User: An arginine on a helix of bacterial SsrA-binding protein sits between two acidic residues of an antibody Fv. How do mutations around this site compare?

Target: MNSKKQQGDGEKIVAANRKAFHDYFILERLEVGIALVGSEMRPCREGRVTLKDSYAEEIGGQLWLHDMHIGSNPFSNRMDHEPERKRRLLAHKSEIIKWGYKVRTSSMTIVPLKVYFKNGKVKVELGLAKGKAKYDKREALQKKDAKRDAERELGGRY

Starting Fv: VH: QVQLVQSGAEVKKPGASVKVSCKASGYTFTGDFINWVRQAPGQGLEWMGWIYPGEGFANYAQKVQGRVTMTADTSTSTAYMDLRSLRSDDTAVYYCARIERGDDDIGIPVWGQGTTVTVSS VL: DIVMTQTPLSLSVTPGQPASISCKSSQSLDYRDKKADLYWYLQKPGQPPQLLIYKVSNRFSGVPDRFSGSGSGTDFTLKISRVEAEDVGIYYCMQDPNSSLTFGQGTKVEIK

Structure prediction before any mutation:
Amino acid sequence: MNSKKQQGDGEKIVAANRKAFHDYFILERLEVGIALVGSEMRPCREGRVTLKDSYAEEIGGQLWLHDMHIGSNPFSNRMDHEPERKRRLLAHKSEIIKWGYKVRTSSMTIVPLKVYFKNGKVKVELGLAKGKAKYDKREALQKKDAKRDAERELGGRY
Amino acid sequence: QVQLVQSGAEVKKPGASVKVSCKASGYTFTGDFINWVRQAPGQGLEWMGWIYPGEGFANYAQKVQGRVTMTADTSTSTAYMDLRSLRSDDTAVYYCARIERGDDDIGIPVWGQGTTVTVSS
Amino acid sequence: DIVMTQTPLSLSVTPGQPASISCKSSQSLDYRDKKADLYWYLQKPGQPPQLLIYKVSNRFSGVPDRFSGSGSGTDFTLKISRVEAEDVGIYYCMQDPNSSLTFGQGTKVEIK
């Protein structure tokens, strides 16, 4: 009941990257905008967005989101989009620089955690993330769940 | 041994609300998603939405958007589905389910036993 | 919205004979070079659904090898090589693209 009030802000979830919550330790989060084309808006409202295995990277002072799938729009007159086109993310320059530095200097990656509508605009929450070893995933998941629960109980974070 | 245990059957009149509970045990409640799925008599499965108890955010099927609220109480490891403005076509068995893990090897998909909700005038 | 369409909606099978169930999606579930998030469930009378096949073709633990799944794009198939009495029930395909879940209408399998 603590820090989970996205639903109270009139926001509508479009997609969540459920696999990322299990594959990564999420260290920091950042809300960003995303540059969409008009044909992508209806598929987003209809929830035809897939974030699984997508990632973001900093290139030349910009953040780019790779491999996000937005389904085709049969109601887009003659202009439709490539479903997995690279998309530019809209964030303050200082945020881009900070996260770019952390990725370059540490074994981290940037993954989208969810996509949602906020005040009529599509937003993306990014996570600065560190992956887990595959062969220990069952044990690591149990340890991660217990550790996160203990940290929440003891640390008081929301 | 992962379990999801649901609250008992409910009989409601049109216009009322129902709140079904789903108590989880045998795993870390905040580490996975809880889905809600219903099944009207003689009909197929209909997804209603999910909640992620670790962060408390939820996503709802468009057909029930605006009438449903999904919540979680991490202190009791219990998920809730609150469906408002009930209609006779909301008569169904309501399941909570842990359908996905996030591991390429599928974990153990677990369904609650179901909660029958009858809406009759 | 993605629509999942199963055919047939009902089938009656002589024990020991094969059965095949089709599931078609309204748009491709292909996803780079990875298997689709396409699943098969069996719901026996009076029970909640149980998982049979995950990620198109992988049998869940304890599922007999007479069950197999295949497909890509928009077309997916569940096959039962030799139907047994314990296989009666309603079979559902489901897709899970990480945002919402969609079930097919179900295919009732019964023994003649």
């Amino acid at each position: 009941m603590n820090s989970k009030k996205q639903q109270g802000d009139g926001e509508k979830i479009v997609a969540a990257n459920r696999k990322a919550f299990h594959d990564y330790f999420i260290l920091e989060r950042l809300e960003v905008g995303i540059a969409l084309v008009g044909s992508e808006m209806r598929p987003c409202r209809e929830g035809r967005v897939t974030l699984k295995d997508s990632y973001a990277e900093e290139i030349g002072g910009q953040l780019w989101l790779h491999d996000m799938h937005i389904g085709s729009n049969p109601f887009s007159n003659r202009m439709d989009h490539e479903p997995e086109r690279k998309r530019r993310l809209l964030a303050h320059k200082s945020e881009i620089i900070k996260w770019g530095y952390k990725v370059r200097t540490s074994s981290m990656t940037i993954v989208p955690l969810k996509v949602y509508f906020k005040n009529g605009k599509v937003k993306v929450e990014l996570g600065l993330a560190k992956g887990k070893a595959k062969y220990d995933k069952r044990e690591a998941l149990q340890k991660k769940d217990a550790k996160r629960d203990a940290e929440r109980e003891l640390g008081g974070r929301y | 041994q992962v379990q999801l245990v649901q609250s008992g059957a409910e009989v409601k009149k049109p216009g009322a609300s129902v709140k079904v509970s789903c108590k989880a045990s045998g795993y870390t409640f905040t580490g996975d998603f809880i889905n809600w799925v219903r099944q009207a008599p003689g009909q197929g499965l209909e997804w209603m939405g999910w909640i992620y108890p670790g962060e408390g955010f939820a996503n709802y099927a468009q057909k029930v958007q605006g009438r449903v609220t999904m919540t979680a109480d991490t202190s009791t490891s219990t998920a809730y589905m609150d469906l408002r403005s009930l209609r006779s076509d909301d008569t169904a068995v309501y399941y909570c389910a842990r359908i996905e893990r996030g591991d390429d090897d599928i974990g153990i998909p677990v369904w609650g036993q179901g909660t029958t909700v009858t809406v009759s005038s | 919205d993605i629509v999942m369409t199963q055919t047939p909606l009902s089938l009656s099978v002589t024990p020991g004979q094969p059965a095949s169930i089709s599931c078609k999606s309204s748009q491709s579930l292909d996803y780079r070079d990875k298997k689709a998030d396409l699943y098969w469930y069996l719901q026996k009378p009076g029970q909640p659904p149980q998982l049979l096949i995950y990620k198109v073709s992988n049998r869940f633990s304890g599922v007999p090898d007479r069950f197999s799944g295949s497909g890509s794009g928009t077309d997916f198939t569940l096959k039962i090589s030799r139907v047994e009495a314990e296989d009666v029930g309603i079979y559902y395909c489901m897709q899970d693209p990480n945002s919402s879940l969609t079930f097919g209408q179900g295919t009732k399998v019964e023994i003649k």

Model: I can answer from computed structures and predicted outcomes, none of them measured in an assay. Numbering runs sequentially along each chain. HC and LC mark the binder's heavy and light chains, and unprefixed residues, such as that arginine, Arg18, belong to the target.

User: HC Phe33, in CDR-H1, rests against Arg18 and Phe21. Would you expect glycine in its place to help engagement?

Model: Yes, it is predicted to help, and this becomes the running best. Glycine makes no lasting contact, but the binder shifts, bringing HC Trp50 and HC Ile99 against Arg18 while salt bridges from HC Glu55 and HC Glu100 break. The gain may come from this repositioning.

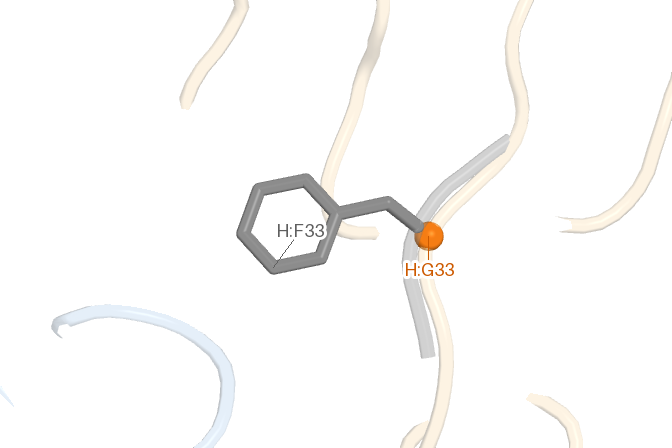
Glycine (orange) in place of HC Phe33 (gray), with the old binder overlaid on the new pose and no target residue (otherwise blue) near enough to draw. Here and below, any dashes link polar atoms that lie close in one sampled model; the text counts only contacts that most of the models share.

User: HC Arg101 touches His22, and LC Asn98 hydrogen-bonds along Asn17 to Lys19. How do lysine in place of HC Arg101 and arginine in place of LC Asn98 affect the favourability of binding?

Model: It is predicted to fall sharply. No reliable pose emerges, so contacts cannot explain the drop or separate the mutations.

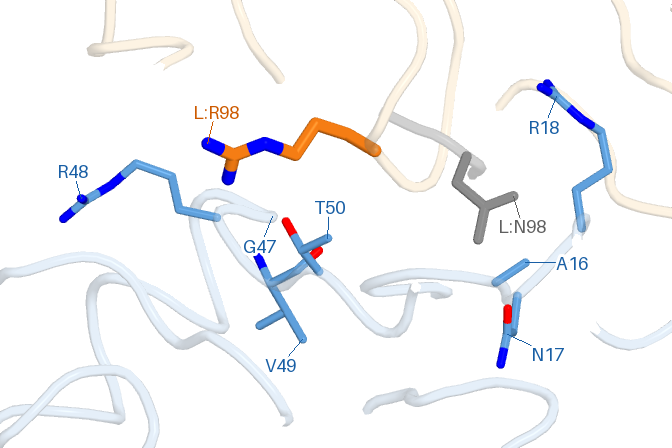
Arginine in place of LC Asn98, overlaid on the earlier pose near Asn17, Arg18 and Gly47.

User: HC Glu55 touches Phe21, and HC Ile99 touches Arg18. Rate methionine in place of HC Glu55, with aspartate in place of HC Ile99, for affinity.

Model: Positive, by prediction, and both carry forward. The methionine lies against Phe21, Ile26, Arg29 and Leu113, its backbone hydrogen-bonding to Arg29, while the aspartate forms a salt bridge with Arg18. Each plausibly suits its surroundings: a flexible nonpolar chain on a largely hydrophobic patch, and an acid beside a positive charge.

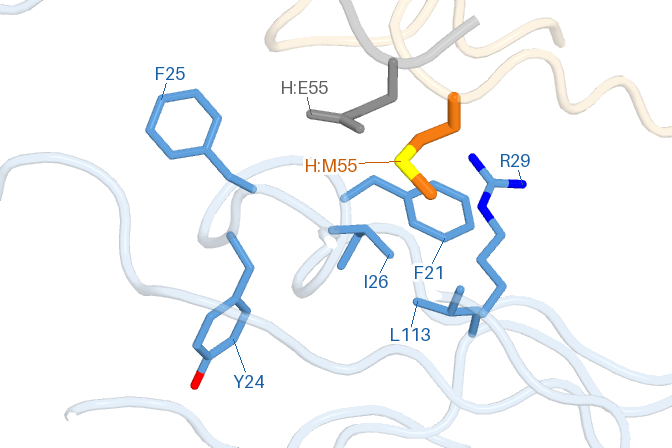
Methionine in place of HC Glu55, with Phe21, Ile26, Arg29 and Leu113.

User: HC Met55 covers that patch, and HC Arg101 now leans on Arg18. Might glutamate in place of the first and lysine in place of the second bind more poorly?

Model: Yes, poorer binding is expected. The glutamate pairs with Arg29 but loses Leu113, while the lysine sits much as the arginine did. Reduced hydrophobic cover may be responsible, though this step isolates neither mutation.

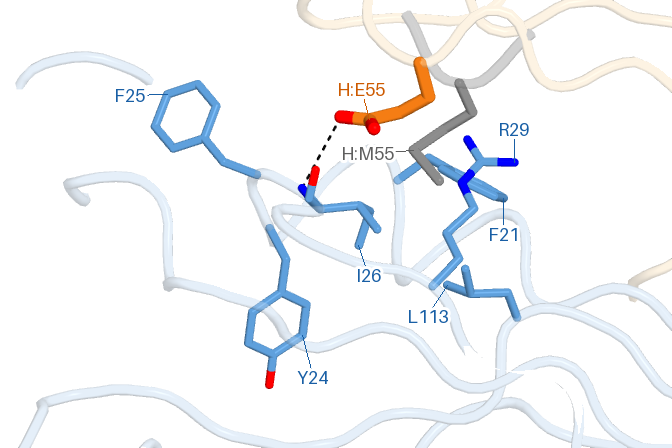
Glutamate in place of HC Met55, with Phe21, Ile26, Arg29 and Leu113.

User: Does glutamine in place of HC Asp99, which pairs with Arg18, make the binder less effective?

Model: Yes, far less effective in the prediction. Neutral glutamine only grazes Arg18, and the salt bridge is gone. As this is the only mutation, it suggests that the negative charge matters and polarity alone is insufficient.

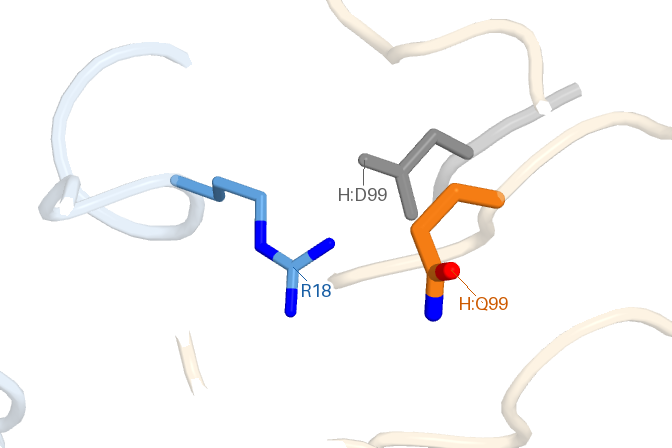
Glutamine in place of HC Asp99, beside Arg18.

User: HC Arg101 lies near the like charge of Arg18, and LC Asp37 pairs with Lys52. Would serine in place of HC Arg101 and glutamate in place of LC Asp37 help?

Model: No, they are predicted to hinder engagement greatly. Without a dependable pose the cause is unclear, and either mutation could be responsible.

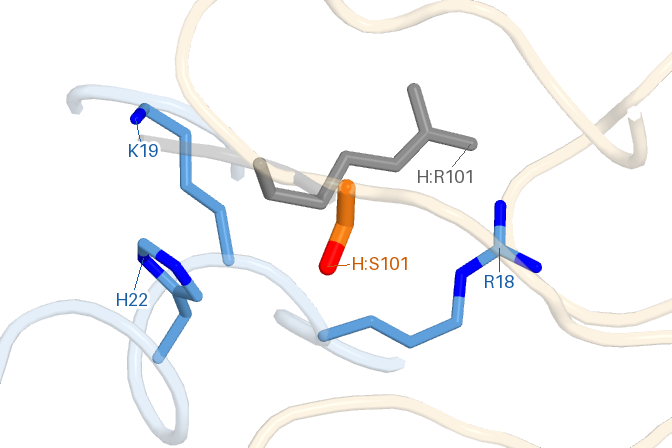
Serine in place of HC Arg101, with Arg18, Lys19 and His22.

User: HC Phe57 contacts Phe21, Leu113 and Lys114, while HC Gly102 brushes Lys19 and His22. What happens to favourability with leucine in place of HC Phe57 and tyrosine in place of HC Gly102?

Model: Computed favourability drops steeply. The leucine only skims Lys114, the tyrosine reaches His22, Ala140 and Lys144, and the shifted light chain loses hydrogen bonds to the target backbone. Both the missing ring and the added bulk could contribute.

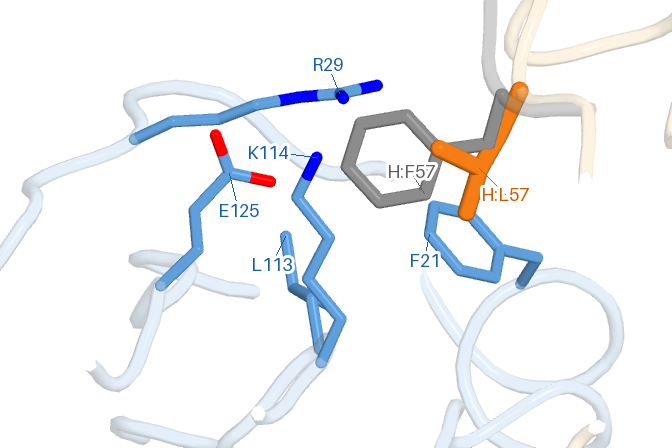
Leucine in place of HC Phe57, with Phe21, Leu113 and Lys114.

User: How would you rate just alanine in place of HC Gly102, at the edge of Lys19 and His22?

Model: Negative for predicted affinity. Alanine touches them just as lightly, but the pose moves, and a new hydrogen bond from HC Asp32 to His22 does not compensate. Perhaps CDR-H3 needs a backbone shape that glycine adopts more easily.

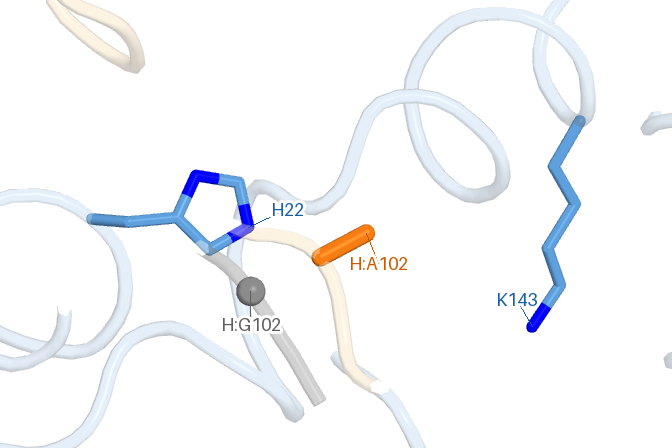
Alanine in place of HC Gly102, with His22 and Lys143.

User: Might leucine in place of that lightly touching HC Gly102 bind more poorly?

Model: Yes, much poorer binding is expected. Leucine finds no stable partner, and as the binder moves, HC Tyr52 leaves Phe21 and HC Met55 leaves Ile26 and Leu113. Bulk here seems to disturb packing well beyond its own loop.

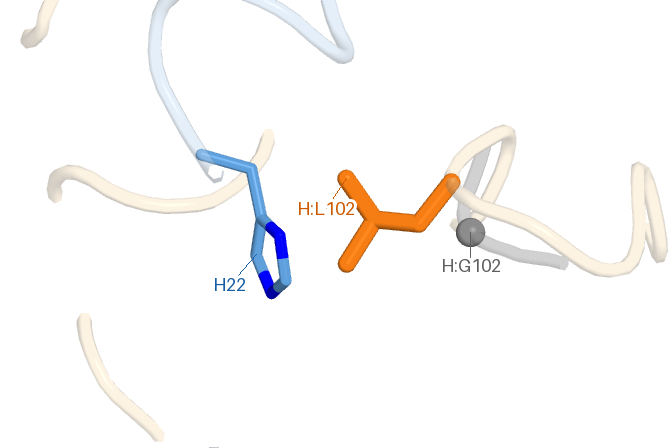
Leucine in place of HC Gly102 near His22, with the old binder overlaid on the new pose.

User: LC Asn98 now hydrogen-bonds to Arg18 and the backbone of Gly47. Does serine in its place make the binder less effective?

Model: No, it is predicted to be about equally effective, and the running best keeps asparagine. Serine retains the bond from its backbone to Arg18 and reaches the backbone of Val49 instead, so either small polar residue apparently serves.

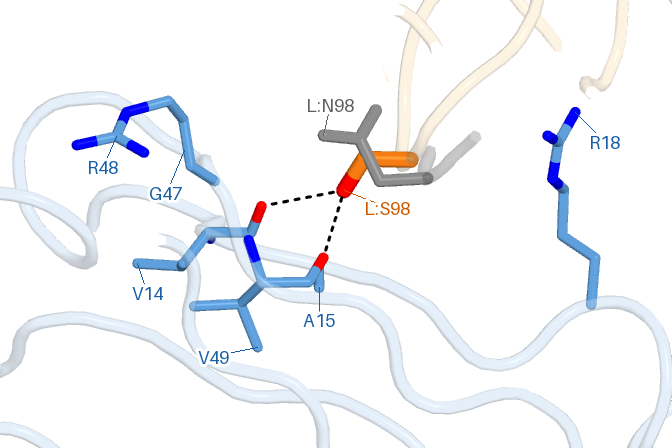
Serine in place of LC Asn98, with Arg18, Gly47 and Val49.

User: HC Glu100 currently has no consistent target contact. Would you expect tyrosine in its place to help?

Model: Yes, modelled engagement improves, making this the running best. The tyrosine settles against His22, which HC Asp32 and HC Arg101 also reach in the adjusted pose. An aromatic ring probably offers the histidine a better packing surface.

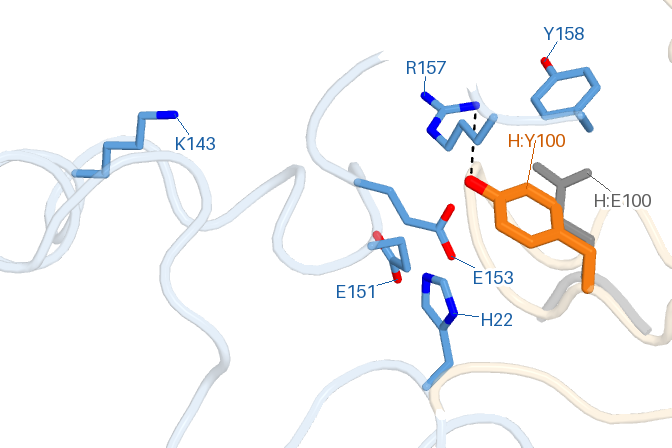
Tyrosine in place of HC Glu100, with His22, Lys143 and Tyr158.

User: HC Phe57 now rests on Phe21 and Lys114. How does histidine in its place affect favourability?

Model: It goes down in the prediction. Histidine keeps Lys114 and hydrogen-bonds to Arg29, but loses Phe21. The smaller, more polar ring seems less suited to this hydrophobic surface.

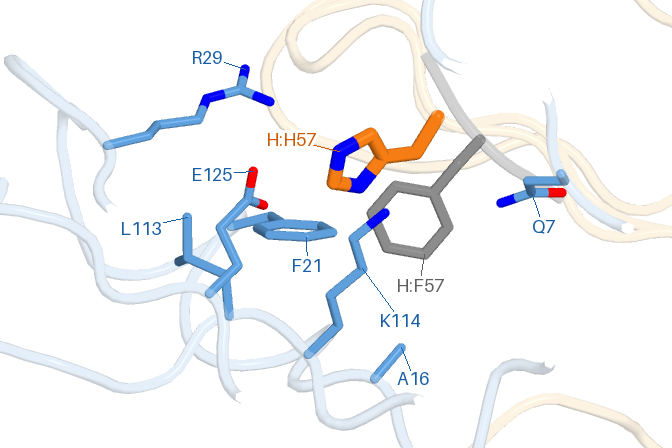
Histidine in place of HC Phe57, with Phe21, Arg29 and Lys114.

User: HC Met55 spans Phe21, Ile26, Arg29 and Leu113, while HC Pro109 has no regular contact. Rate glutamate in place of HC Met55 with glycine in place of HC Pro109.

Model: Negative, as modelled. The glutamate touches Phe21 and pairs with Arg29 but gives up Ile26 and Leu113. Lost packing again looks costly, although the glycine may also loosen CDR-H3.

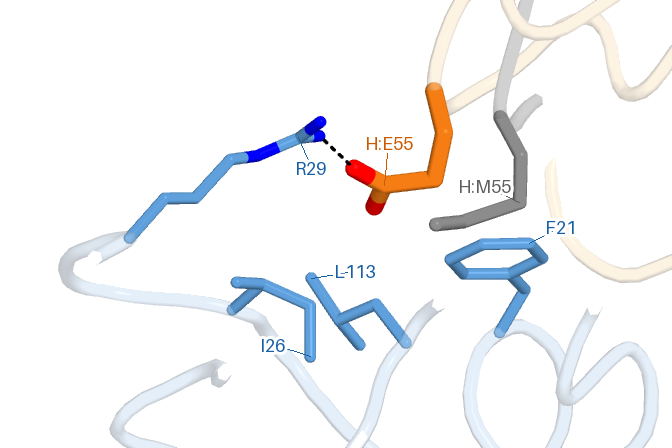
Glutamate in place of HC Met55, near Phe21, Ile26, Arg29 and Leu113.

User: HC Arg98 makes no sustained target contact. Might aspartate in its place bind more poorly?

Model: Yes, weaker binding is expected. The aspartate gains a salt bridge with Lys143, but the pose shifts and hydrogen bonds to His22 and Lys52 disappear. The arginine may support the loop from its base.

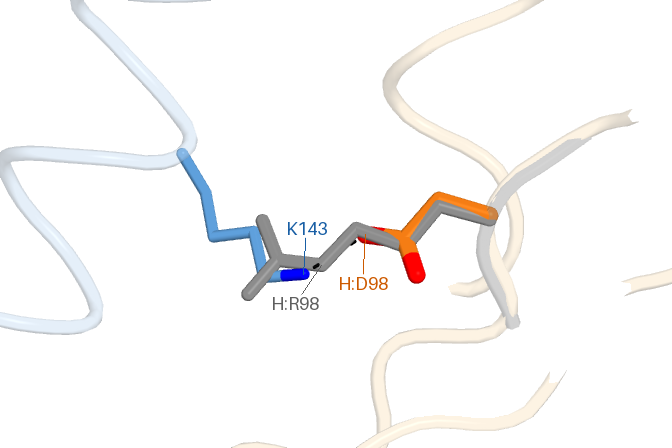
Aspartate in place of HC Arg98 near Lys143, with the old binder overlaid on the new pose.

User: HC Tyr100 lies on His22, and LC Phe60 has no lasting contact. Do glutamine in place of HC Tyr100 and valine in place of LC Phe60 make the binder less effective?

Model: Yes, predicted binding weakens. Neither new residue holds on to the target. Losing the ring on His22 is a plausible cause, though an indirect effect of the valine remains possible.

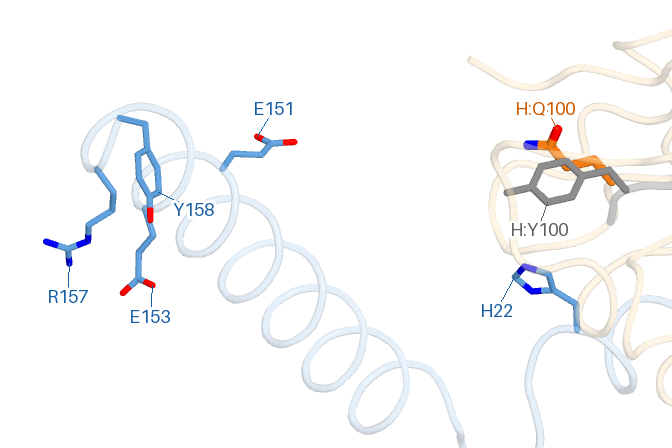
Glutamine in place of HC Tyr100, with His22, Arg157 and Tyr158.

User: HC Gly33 has no firm contact, and LC Pro97 just grazes Thr50. Would phenylalanine in place of each help engagement?

Model: Yes, the pair is predicted to help, and both are kept. LC Phe97 lies along Arg48, Val49 and Thr50, its backbone hydrogen-bonding to Thr50, while HC Phe33 returns to Arg18 and Phe21. Since HC Gly33 fared better earlier, the light-chain ring may supply the gain, but the surroundings have changed and no step isolates it.

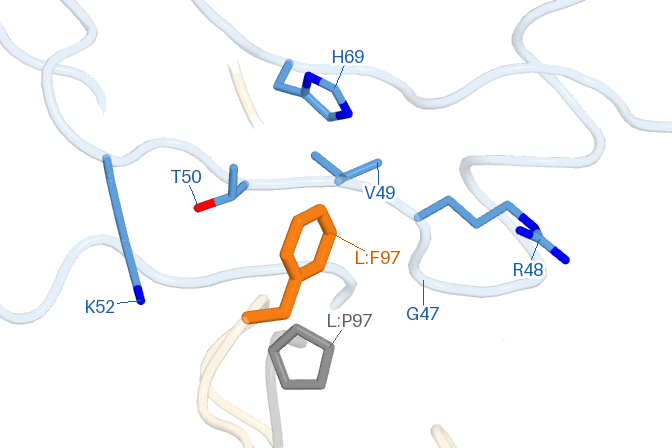
Phenylalanine in place of LC Pro97, with Arg48, Val49 and Thr50.

User: Which design ranks highest overall?

Model: That one, predicted to bind far better than the start, with a confidently modelled interface. It differs from the start by HC Met55, HC Asp99, HC Tyr100 and LC Phe97.

Its sequence: VH: QVQLVQSGAEVKKPGASVKVSCKASGYTFTGDFINWVRQAPGQGLEWMGWIYPGMGFANYAQKVQGRVTMTADTSTSTAYMDLRSLRSDDTAVYYCARDYRGDDDIGIPVWGQGTTVTVSS VL: DIVMTQTPLSLSVTPGQPASISCKSSQSLDYRDKKADLYWYLQKPGQPPQLLIYKVSNRFSGVPDRFSGSGSGTDFTLKISRVEAEDVGIYYCMQDFNSSLTFGQGTKVEIK

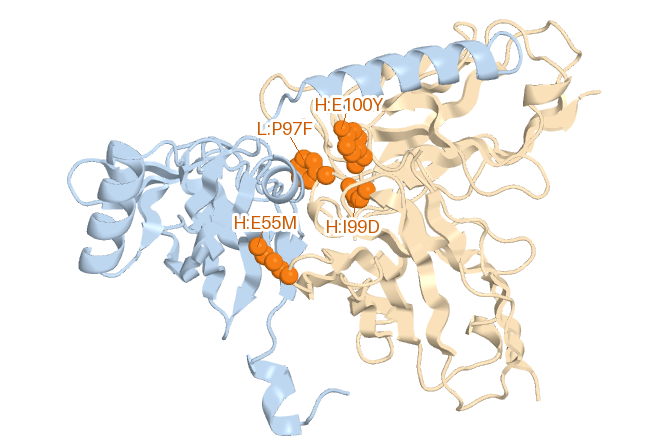
The whole complex, with the target pale blue, the binder pale orange and side chains that differ from the start as orange spheres.

User: What does this target want from a binder?

Model: The predictions favour acids around Arg18, with HC Asp99 the best supported and LC Asp96 forming a second salt bridge. They favour nonpolar cover around Phe21, from HC Met55 and HC Phe57, and an aromatic ring on His22, from HC Tyr100. The top design also lays LC Phe97 along the Arg48 to Thr50 loop and pairs LC Asp37 with Lys52, while asparagine or serine suits LC position 98.

They argue against adding a side chain at HC Gly102, neutralising HC Asp99, shrinking HC Phe57 or reversing the charge of HC Arg98. Replacing HC Arg101 also fares worse, though always alongside another mutation. A new salt bridge or hydrogen bond is not enough by itself: variants that gain one at Arg29 or Lys143 while giving up established contacts can still be predicted to bind more weakly.